A phenylalanine on one strand of the target, ringed by hydrophobic side chains from the binder, is the landmark of this site. The target is a putative pre-16S rRNA nuclease from Flavobacteriales, possibly a single domain of it, and the binder is a three-helix protein of 72 residues. All structures and effects here are predicted, and none rests on a binding measurement.

Target: MGKCLGIDFGLKRTGISISDETNKIAFPLKTVKSDSLINEIHNINKTEAIEKIIIGKPYDLKGNLLNIETNIISLVKLLKNKFPNILVNRIDERFTSKIAKQTILDSGIGKMKRRSKENIDKISATLILQSYLKKNNYD

Starting binder: DDDDDEDDAFVLAFAFMFQLALQRGEDLEEFVRDVRRGLREFFREFGLPGRSRRIFRRLLRVFRRILRRRRQ

Here is the predicted structure of the unmutated complex.
Amino acid sequence: MGKCLGIDFGLKRTGISISDETNKIAFPLKTVKSDSLINEIHNINKTEAIEKIIIGKPYDLKGNLLNIETNIISLVKLLKNKFPNILVNRIDERFTSKIAKQTILDSGIGKMKRRSKENIDKISATLILQSYLKKNNYD
Amino acid sequence: DDDDDEDDAFVLAFAFMFQLALQRGEDLEEFVRDVRRGLREFFREFGLPGRSRRIFRRLLRVFRRILRRRRQ
Repeated sequence: MGKCLGIDFGLKRTGISISDETNKIAFPLKTVKSDSLINEIHNINKTEAIEKIIIGKPYDLKGNLLNIETNIISLVKLLKNKFPNILVNRIDERFTSKIAKQTILDSGIGKMKRRSKENIDKISATLILQSYLKKNNYD
Repeated sequence: DDDDDEDDAFVLAFAFMFQLALQRGEDLEEFVRDVRRGLREFFREFGLPGRSRRIFRRLLRVFRRILRRRRQ
């Protein structure tokens, strides 16, 4: 059984998470420049058997789809062409992921981490992936 | 010495996932077992074996704190 990647895509930076071997728990893996994302996924797939890539739908809290969705649609097409054996799924995580990002930013525990946007992106990607794993009963 | 900050990313992510599991009434013992197993697997594969135990110990302290605050 292959692992899943979670993706929190941004125009400049993208957070990547990965599941455990049993697809029960998501882990923060790395944050990369968005223009390097395809190469990074390729490198991960060389050593991990990736079965699925999970990408969040970019809704605001009012339910409006953000403009970055156009870029994500293009990314999905590229992923399907480059990695035809990896399934690409989308998930709506506007409440879980956005609340987590805001809590991390406002948390006293994260005073030094407020400056590490890379950590915030990885954590967001982890929450996106974990929500998918729970919703799809990967237990 | 660096990073502490990378360990902190794990701790924050799992603390949040634990809070959600608690709020939703999920099996917390199973969650903690899965985190422990997964951390050992992750750091064995990504190259810092002693780090998983250190992170898991921090997680247990955080999880206990979350549980105590909910009971108040």

That phenylalanine is the target's F27. Binder helix 2 covers it, while helix 1 lies between its strand and the target helices carrying T103 and I123. Each step makes substitutions in the parent sequence, the best binder so far.

## Step 1: L20R/F46Y

Binder L20, on helix 1, grazes target T96, and F46, on helix 2, packs on target L29. Against the parent sequence, L20R/F46Y is predicted to bind more strongly, and it becomes the new parent.

R20 forms a salt bridge with target E93, Y46 has no steady contact, and helix 3 gains contacts with target D106 and S107. The new charge pair may help, but neither substitution is tested alone.

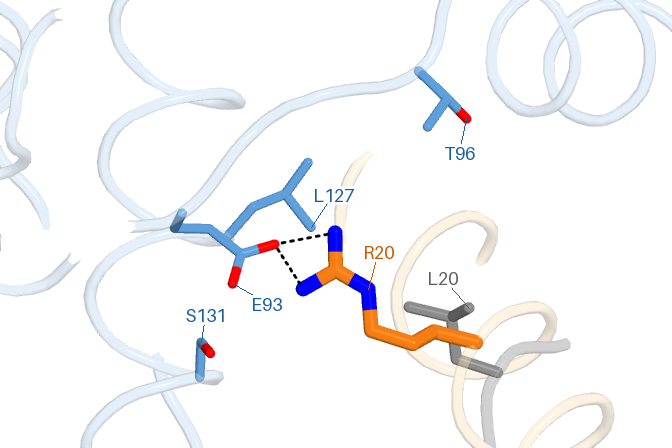
L20R near target E93, T96 and L127, with the old side chain gray, the new one orange and target residues blue. Each close-up shows one of several predicted models, with close polar atoms joined by dashes; only those that persist from model to model count as bonds in the text.

## Step 2: A9V/E45R

Binder A9, on helix 1, only brushes target P28, N119, K122 and I123. E45, on helix 2, sits near the like charges of target E21 and E48. The prediction for A9V/E45R is an improvement, and both are carried forward.

V9 packs on P28 and N119. R45 pairs with both glutamates, although it lies near the positive target K3. Better filling and less repulsion are both plausible reasons.

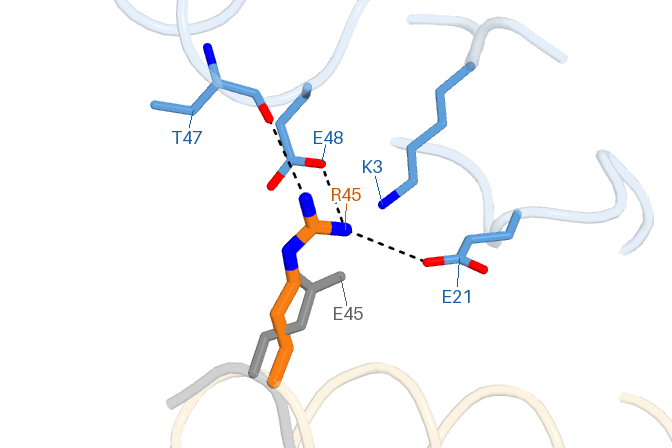
E45R beside target K3, E21 and E48.

## Step 3: A13Q/Q19N

On helix 1, A13 packs against target P28, I123 and T126, and Q19 against target I99. A13Q/Q19N greatly weakens predicted binding and is dropped.

Q13 keeps I123 and T126, but both it and binder V9 lose P28. N19 hydrogen-bonds to target T103 and D106. A longer, polar side chain probably fits poorly in the alanine's snug space, though N19 may contribute.

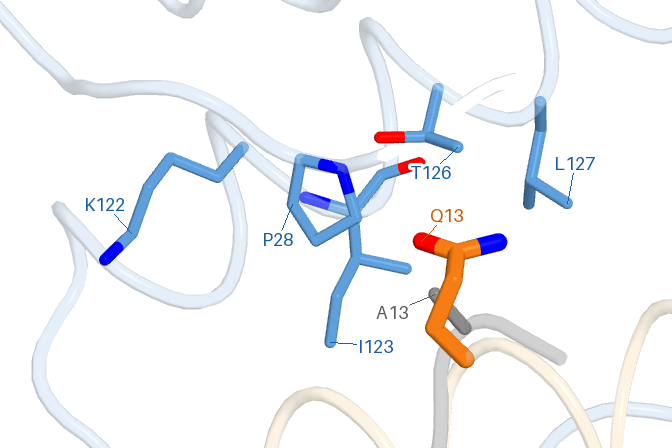
A13Q among target P28, I123 and T126.

## Step 4: F14A/E26Q

Binder F14, on helix 1, rests on target I25 and F27, and the loop residue E26 lies against target K134. If tested, F14A/E26Q is expected to come out level with the parent sequence, which stays.

A14 makes no steady contact, while Q26 still packs on K134. Neither the ring nor the charge appears essential.

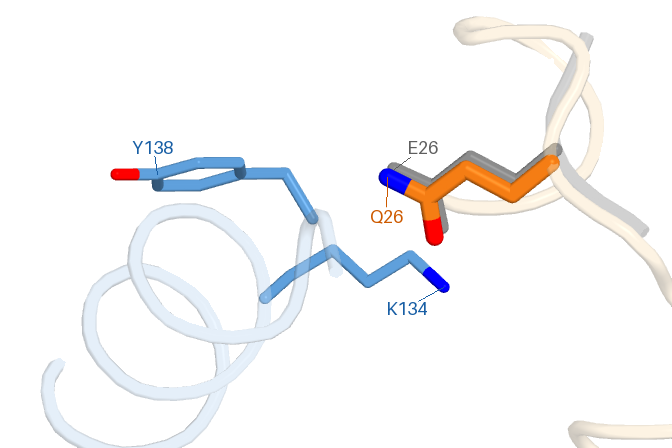
E26Q beside target K134 and Y138.

## Step 5: D5E/F16I/R70Y

Binder D5 and R70, near opposite ends of the chain, have no steady contacts. F16, on helix 1, packs on target A100, T103, I104, I123 and L127. Predicted binding is improved in D5E/F16I/R70Y, which becomes the parent sequence.

I16 packs on target F95, T103 and L127, E5 skims target N119, and Y70 stays off the target. Binder R45 loses its bridge to target E21. A compact branched side chain may suit this hydrophobic groove better than a ring, but the credit belongs to the trio.

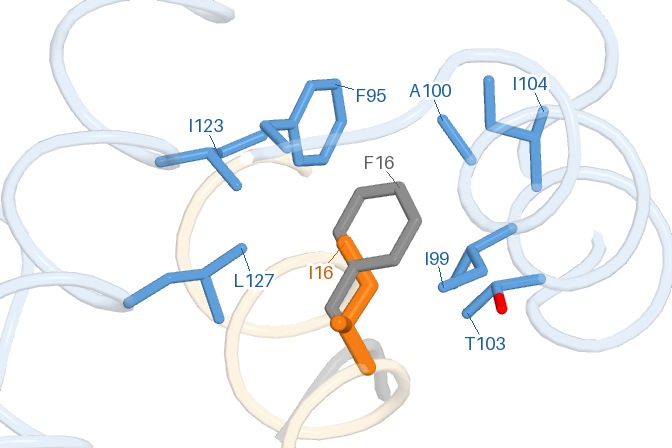
F16I among target F95, T103, I123 and L127.

## Step 6: F14V/E29R

Binder F14 covers target I25 and F27, whereas E29, on helix 2, has no steady partner. Compared with the parent sequence, F14V/E29R is modelled as equivalent and is not kept.

V14 touches only F27, and R29 finds no partner either. As with alanine, a smaller residue at 14 seems acceptable.

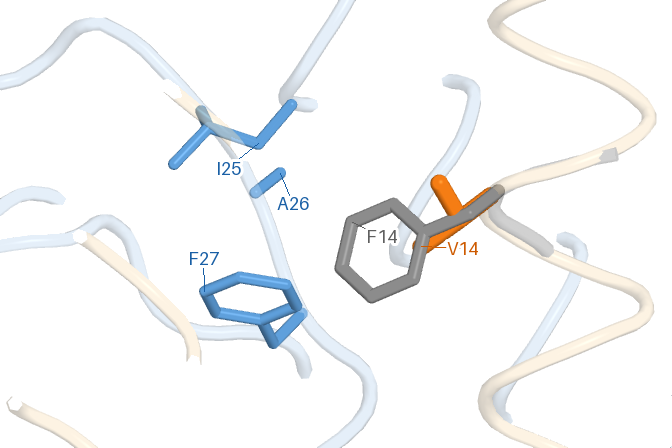
F14V beside target I25, A26 and F27.

## Step 7: Q19R/E30R

Binder Q19 lightly touches target T103 and D106, and E30, on helix 2, has no lasting contact. Q19R/E30R amounts to a neutral change in the prediction, so the parent stands.

R19 forms a salt bridge with D106, but binder R65 loses its hold on that same residue, and R30 approaches the positive target K24. Gains and losses may cancel.

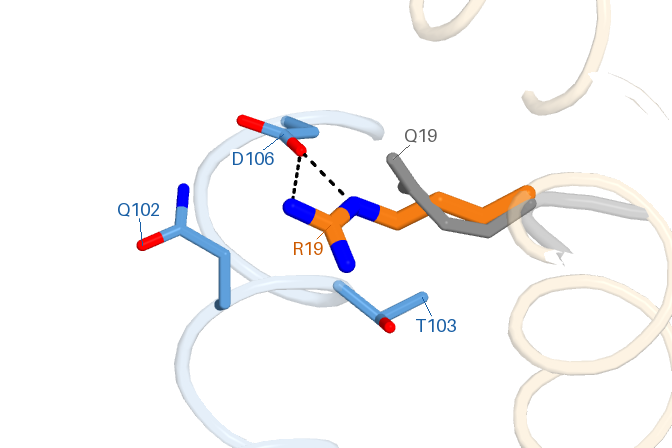
Q19R near target Q102, T103 and D106.

## Step 8: V11T/G38M

Binder V11, on helix 1, packs on target I109. G38, on helix 2, just reaches target D20 and F27. V11T/G38M sharply weakens computed binding and is discarded.

T11 retains I109 and M38 packs on D20 and F27, while binder D8, M17 and D34 each lose a contact. Methionine may wedge the helix away where glycine leaves room, although the more polar T11 could also cost something.

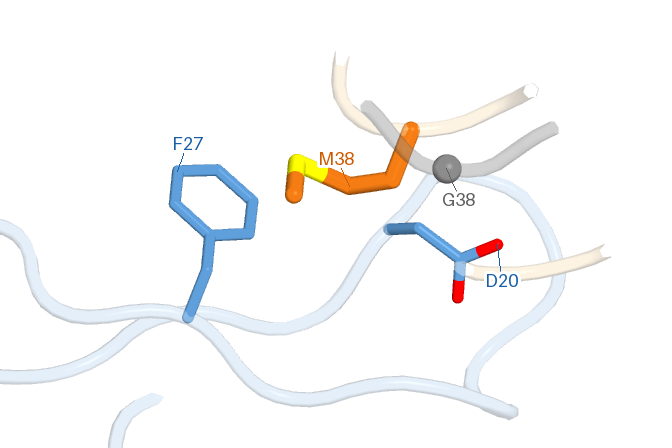
G38M against target D20 and F27.

## Step 9: F10A/F14L

On helix 1, F10 packs on target F27 and P28, and F14 on target I25 and F27. F10A/F14L is predicted to finish even with the parent sequence, which remains in place.

A10 keeps only P28, L14 keeps both partners, and binder A13 picks up P28. The patch apparently does without these two rings.

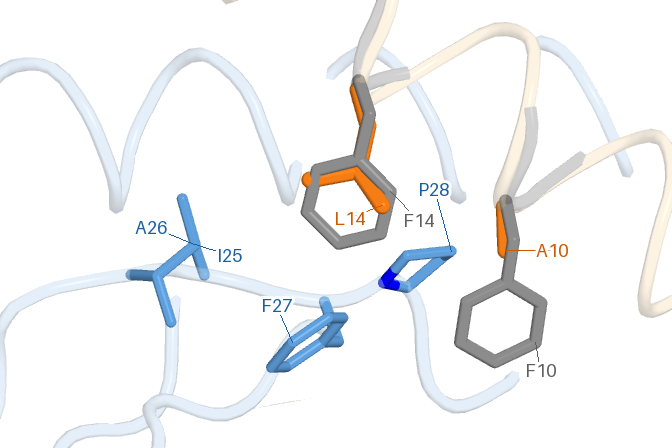
F10A and F14L along target I25, F27 and P28.

## Step 10: F10V/F42M

Binder F10 lies on target F27 and P28, and F42, on helix 2, spans target I18, F27 and L29. Modelled binding is essentially unchanged for F10V/F42M, and the parent is retained.

V10 grazes P28, and M42 holds only F27. The contacts do not explain why so much lost packing costs so little.

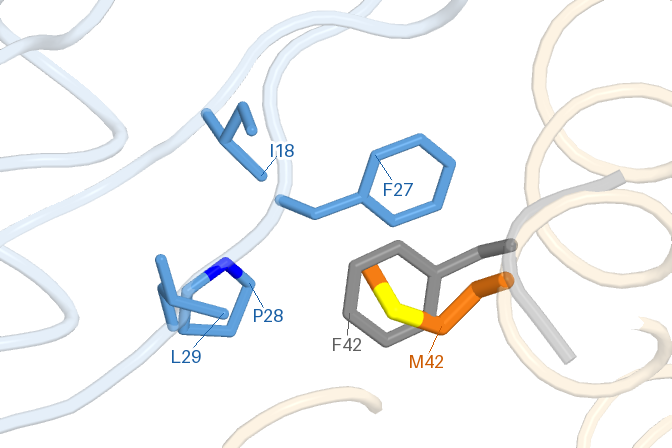
F42M near target I18, F27 and L29.

## Step 11: F14Y/L39I/E41H

Binder F14 touches target I25 and F27. On helix 2, L39 packs on F27, and E41 sits by the acidic target D20 and E21. Relative to the parent sequence, F14Y/L39I/E41H is predicted to be far weaker and is set aside.

Y14 keeps its packing and adds a hydrogen bond to the backbone of target A26. I39 and H41 make only slight contact, and binder F31 and D34 lose target I25 and K24, respectively. The bulkier ring or the branched I39 may unseat helix 2.

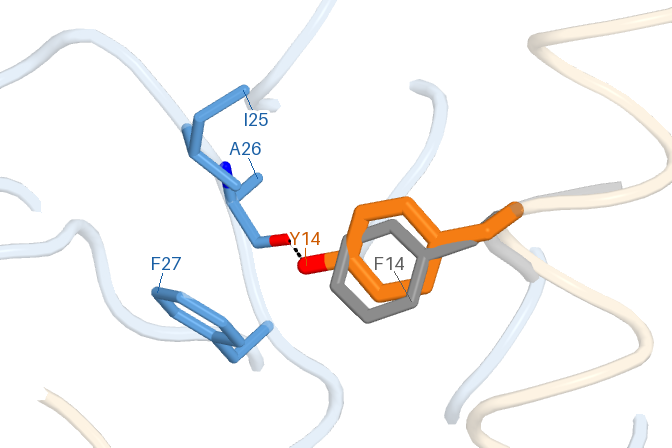
F14Y beside target I25, A26 and F27.

## Step 12: A15G/R20Q/I66R

Binder A15 brushes target T103 and S107. R20 pairs with target E93 and packs on L127, and I66, on helix 3, rests on target D106. Overall, A15G/R20Q/I66R is computed to be neutral and is not adopted.

G15 and R66 have no steady contacts, and Q20 skims target I99 and L127. The E93 salt bridge looks dispensable, which cautions against crediting it for step 1.

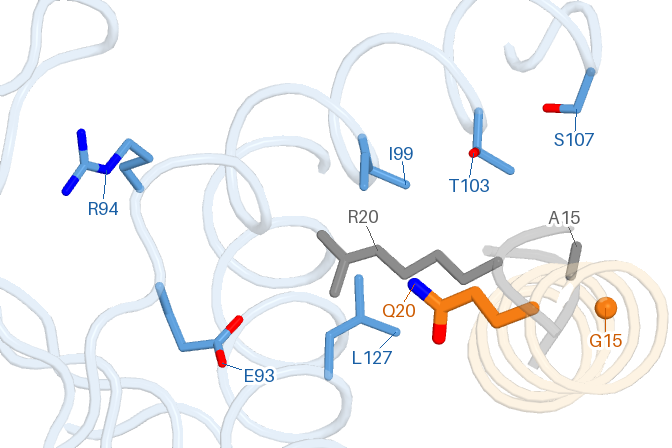
R20Q and A15G near target E93, I99, T103, S107 and L127.

## Step 13: F10T/G38A

Binder F10 packs on target F27 and P28, while G38 sits lightly against target D20 and F27. F10T/G38A leaves predicted binding about as it is, and the parent stays.

T10 keeps F27, and A38 packs on target I25. Position 38 seems to have room for a methyl group, consistent with crowding by methionine in step 8.

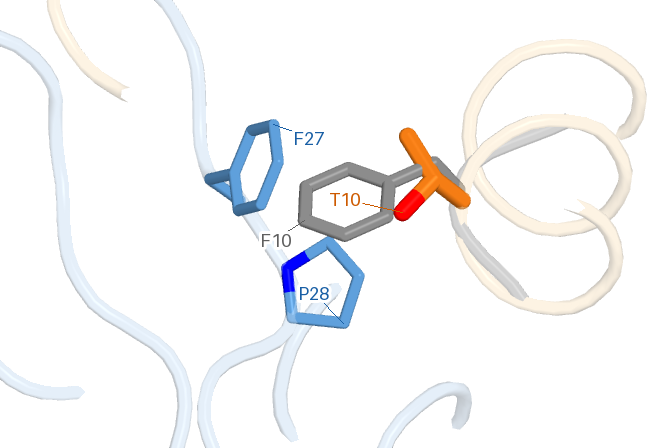
F10T beside target F27 and P28.

## Step 14: A13D/F14Y/E26M

Binder A13 packs on target I123 and T126, F14 on target I25 and F27, and E26 forms a salt bridge with target K134. A13D/F14Y/E26M is expected to fall far behind the parent sequence and is dropped.

D13 only grazes T126 and L127, Y14 again bonds to the backbone of target A26, and M26 touches K134 without a charge pair. Binder F31 and D34 lose the same contacts as in step 11. A carboxylate in hydrophobic surroundings is a likely cost, as is the tyrosine.

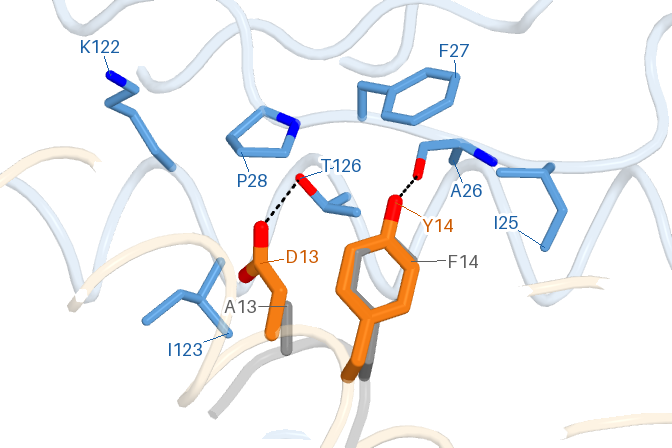
A13D and F14Y near target A26, F27, I123 and T126.

## Step 15: R20N/E41D

Binder R20 contacts target E93 and L127, and E41 lies near target D20 and E21. In terms of predicted binding, R20N/E41D is unchanged, so the parent continues.

Neither new residue holds a steady contact. Losing an attraction may offset losing a repulsion, or both may matter little.

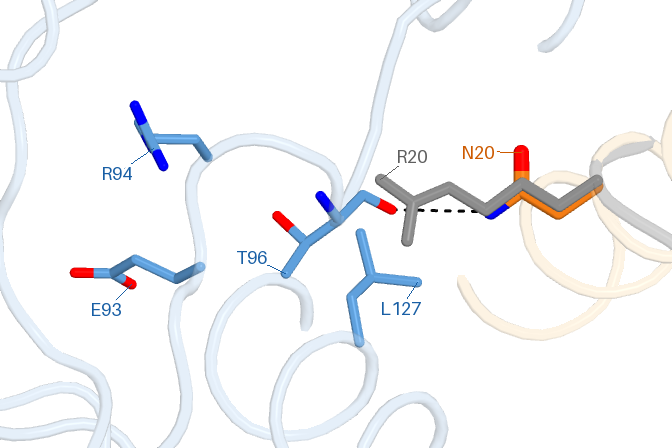
R20N near target E93 and L127.

## Step 16: F10M/R37Y

Binder F10 covers target F27 and P28. R37, on helix 2, forms a salt bridge with target D20 and a hydrogen bond to T22. Set against the parent sequence, F10M/R37Y is predicted to be equivalent and is not kept.

M10 preserves both contacts, and Y37 packs on T22. The lost polar links probably contribute little, as is common where water competes for them.

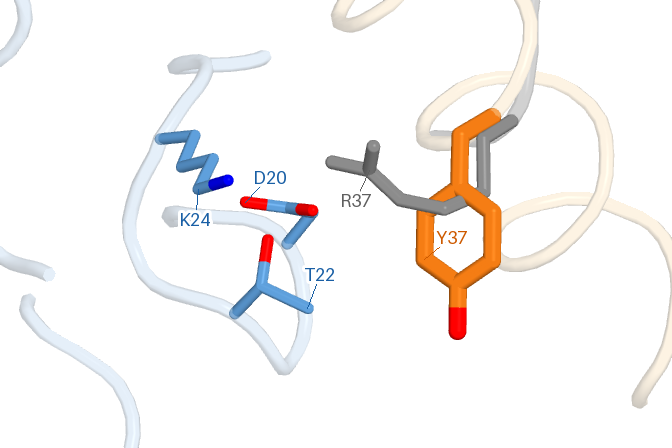
R37Y beside target D20, T22 and K24.

## Step 17: F14W/R20E

Binder F14 packs on target I25 and F27, and R20 on target L127 while pairing with E93. The computed result for F14W/R20E is a large setback, and it is rejected.

W14 keeps its packing and bonds to the backbone of target A26, but binder L39 loses F27. E20 has no steady contact. Since neutral residues are tolerated at 20, the likely causes are bulk at 14, a negative charge near E93, or both.

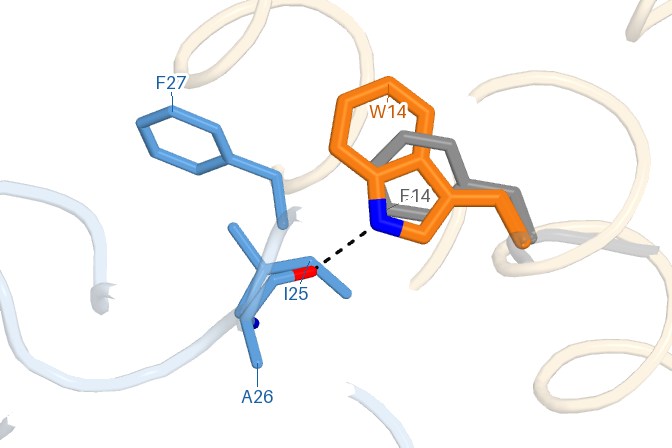
F14W beside target I25, A26 and F27.

## The resulting design

The best design comes from step 5 and carries D5E/A9V/F16I/L20R/E45R/F46Y/R70Y. It is predicted to bind far better than the start, with a confidently modelled interface.

Final binder: DDDDEEDDVFVLAFAIMFQRALQRGEDLEEFVRDVRRGLREFFRRYGLPGRSRRIFRRLLRVFRRILRRYRQ

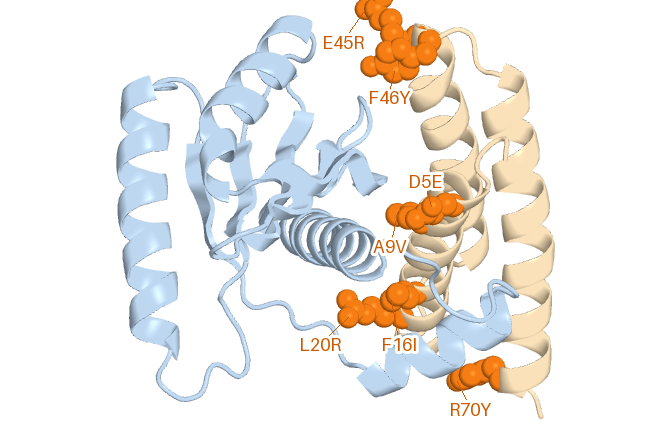
The final complex, with the target pale blue, the binder pale orange and side chains that differ from the start as orange spheres.

## What the target wants

The predictions favor hydrophobic cover of two target surfaces. Binder V9, A13 and I16, with L12 and M17, line the helical face around target T103, N119, I123 and L127. Branched side chains suit 9 and 16, and alanine suits 13. Binder F10, F14, F31, L39 and F42 cover the patch from target I25 to L29, where smaller residues are tolerated at 10, 14 and 42.

Around the edge, the favored design places arginines near target D20, E93 and D106, though those at binder positions 20 and 37 are replaceable with little predicted cost.

The predictions argue against glutamine or aspartate at binder position 13, tyrosine or tryptophan at 14, glutamate at 20, and methionine at 38, where glycine or alanine fits. Each appears only alongside other substitutions, so these warnings are inferences. The one for position 14 recurs most: all three variants that hydrogen-bond from there to target A26 are predicted to bind far worse, suggesting that fit matters more here than an extra bond.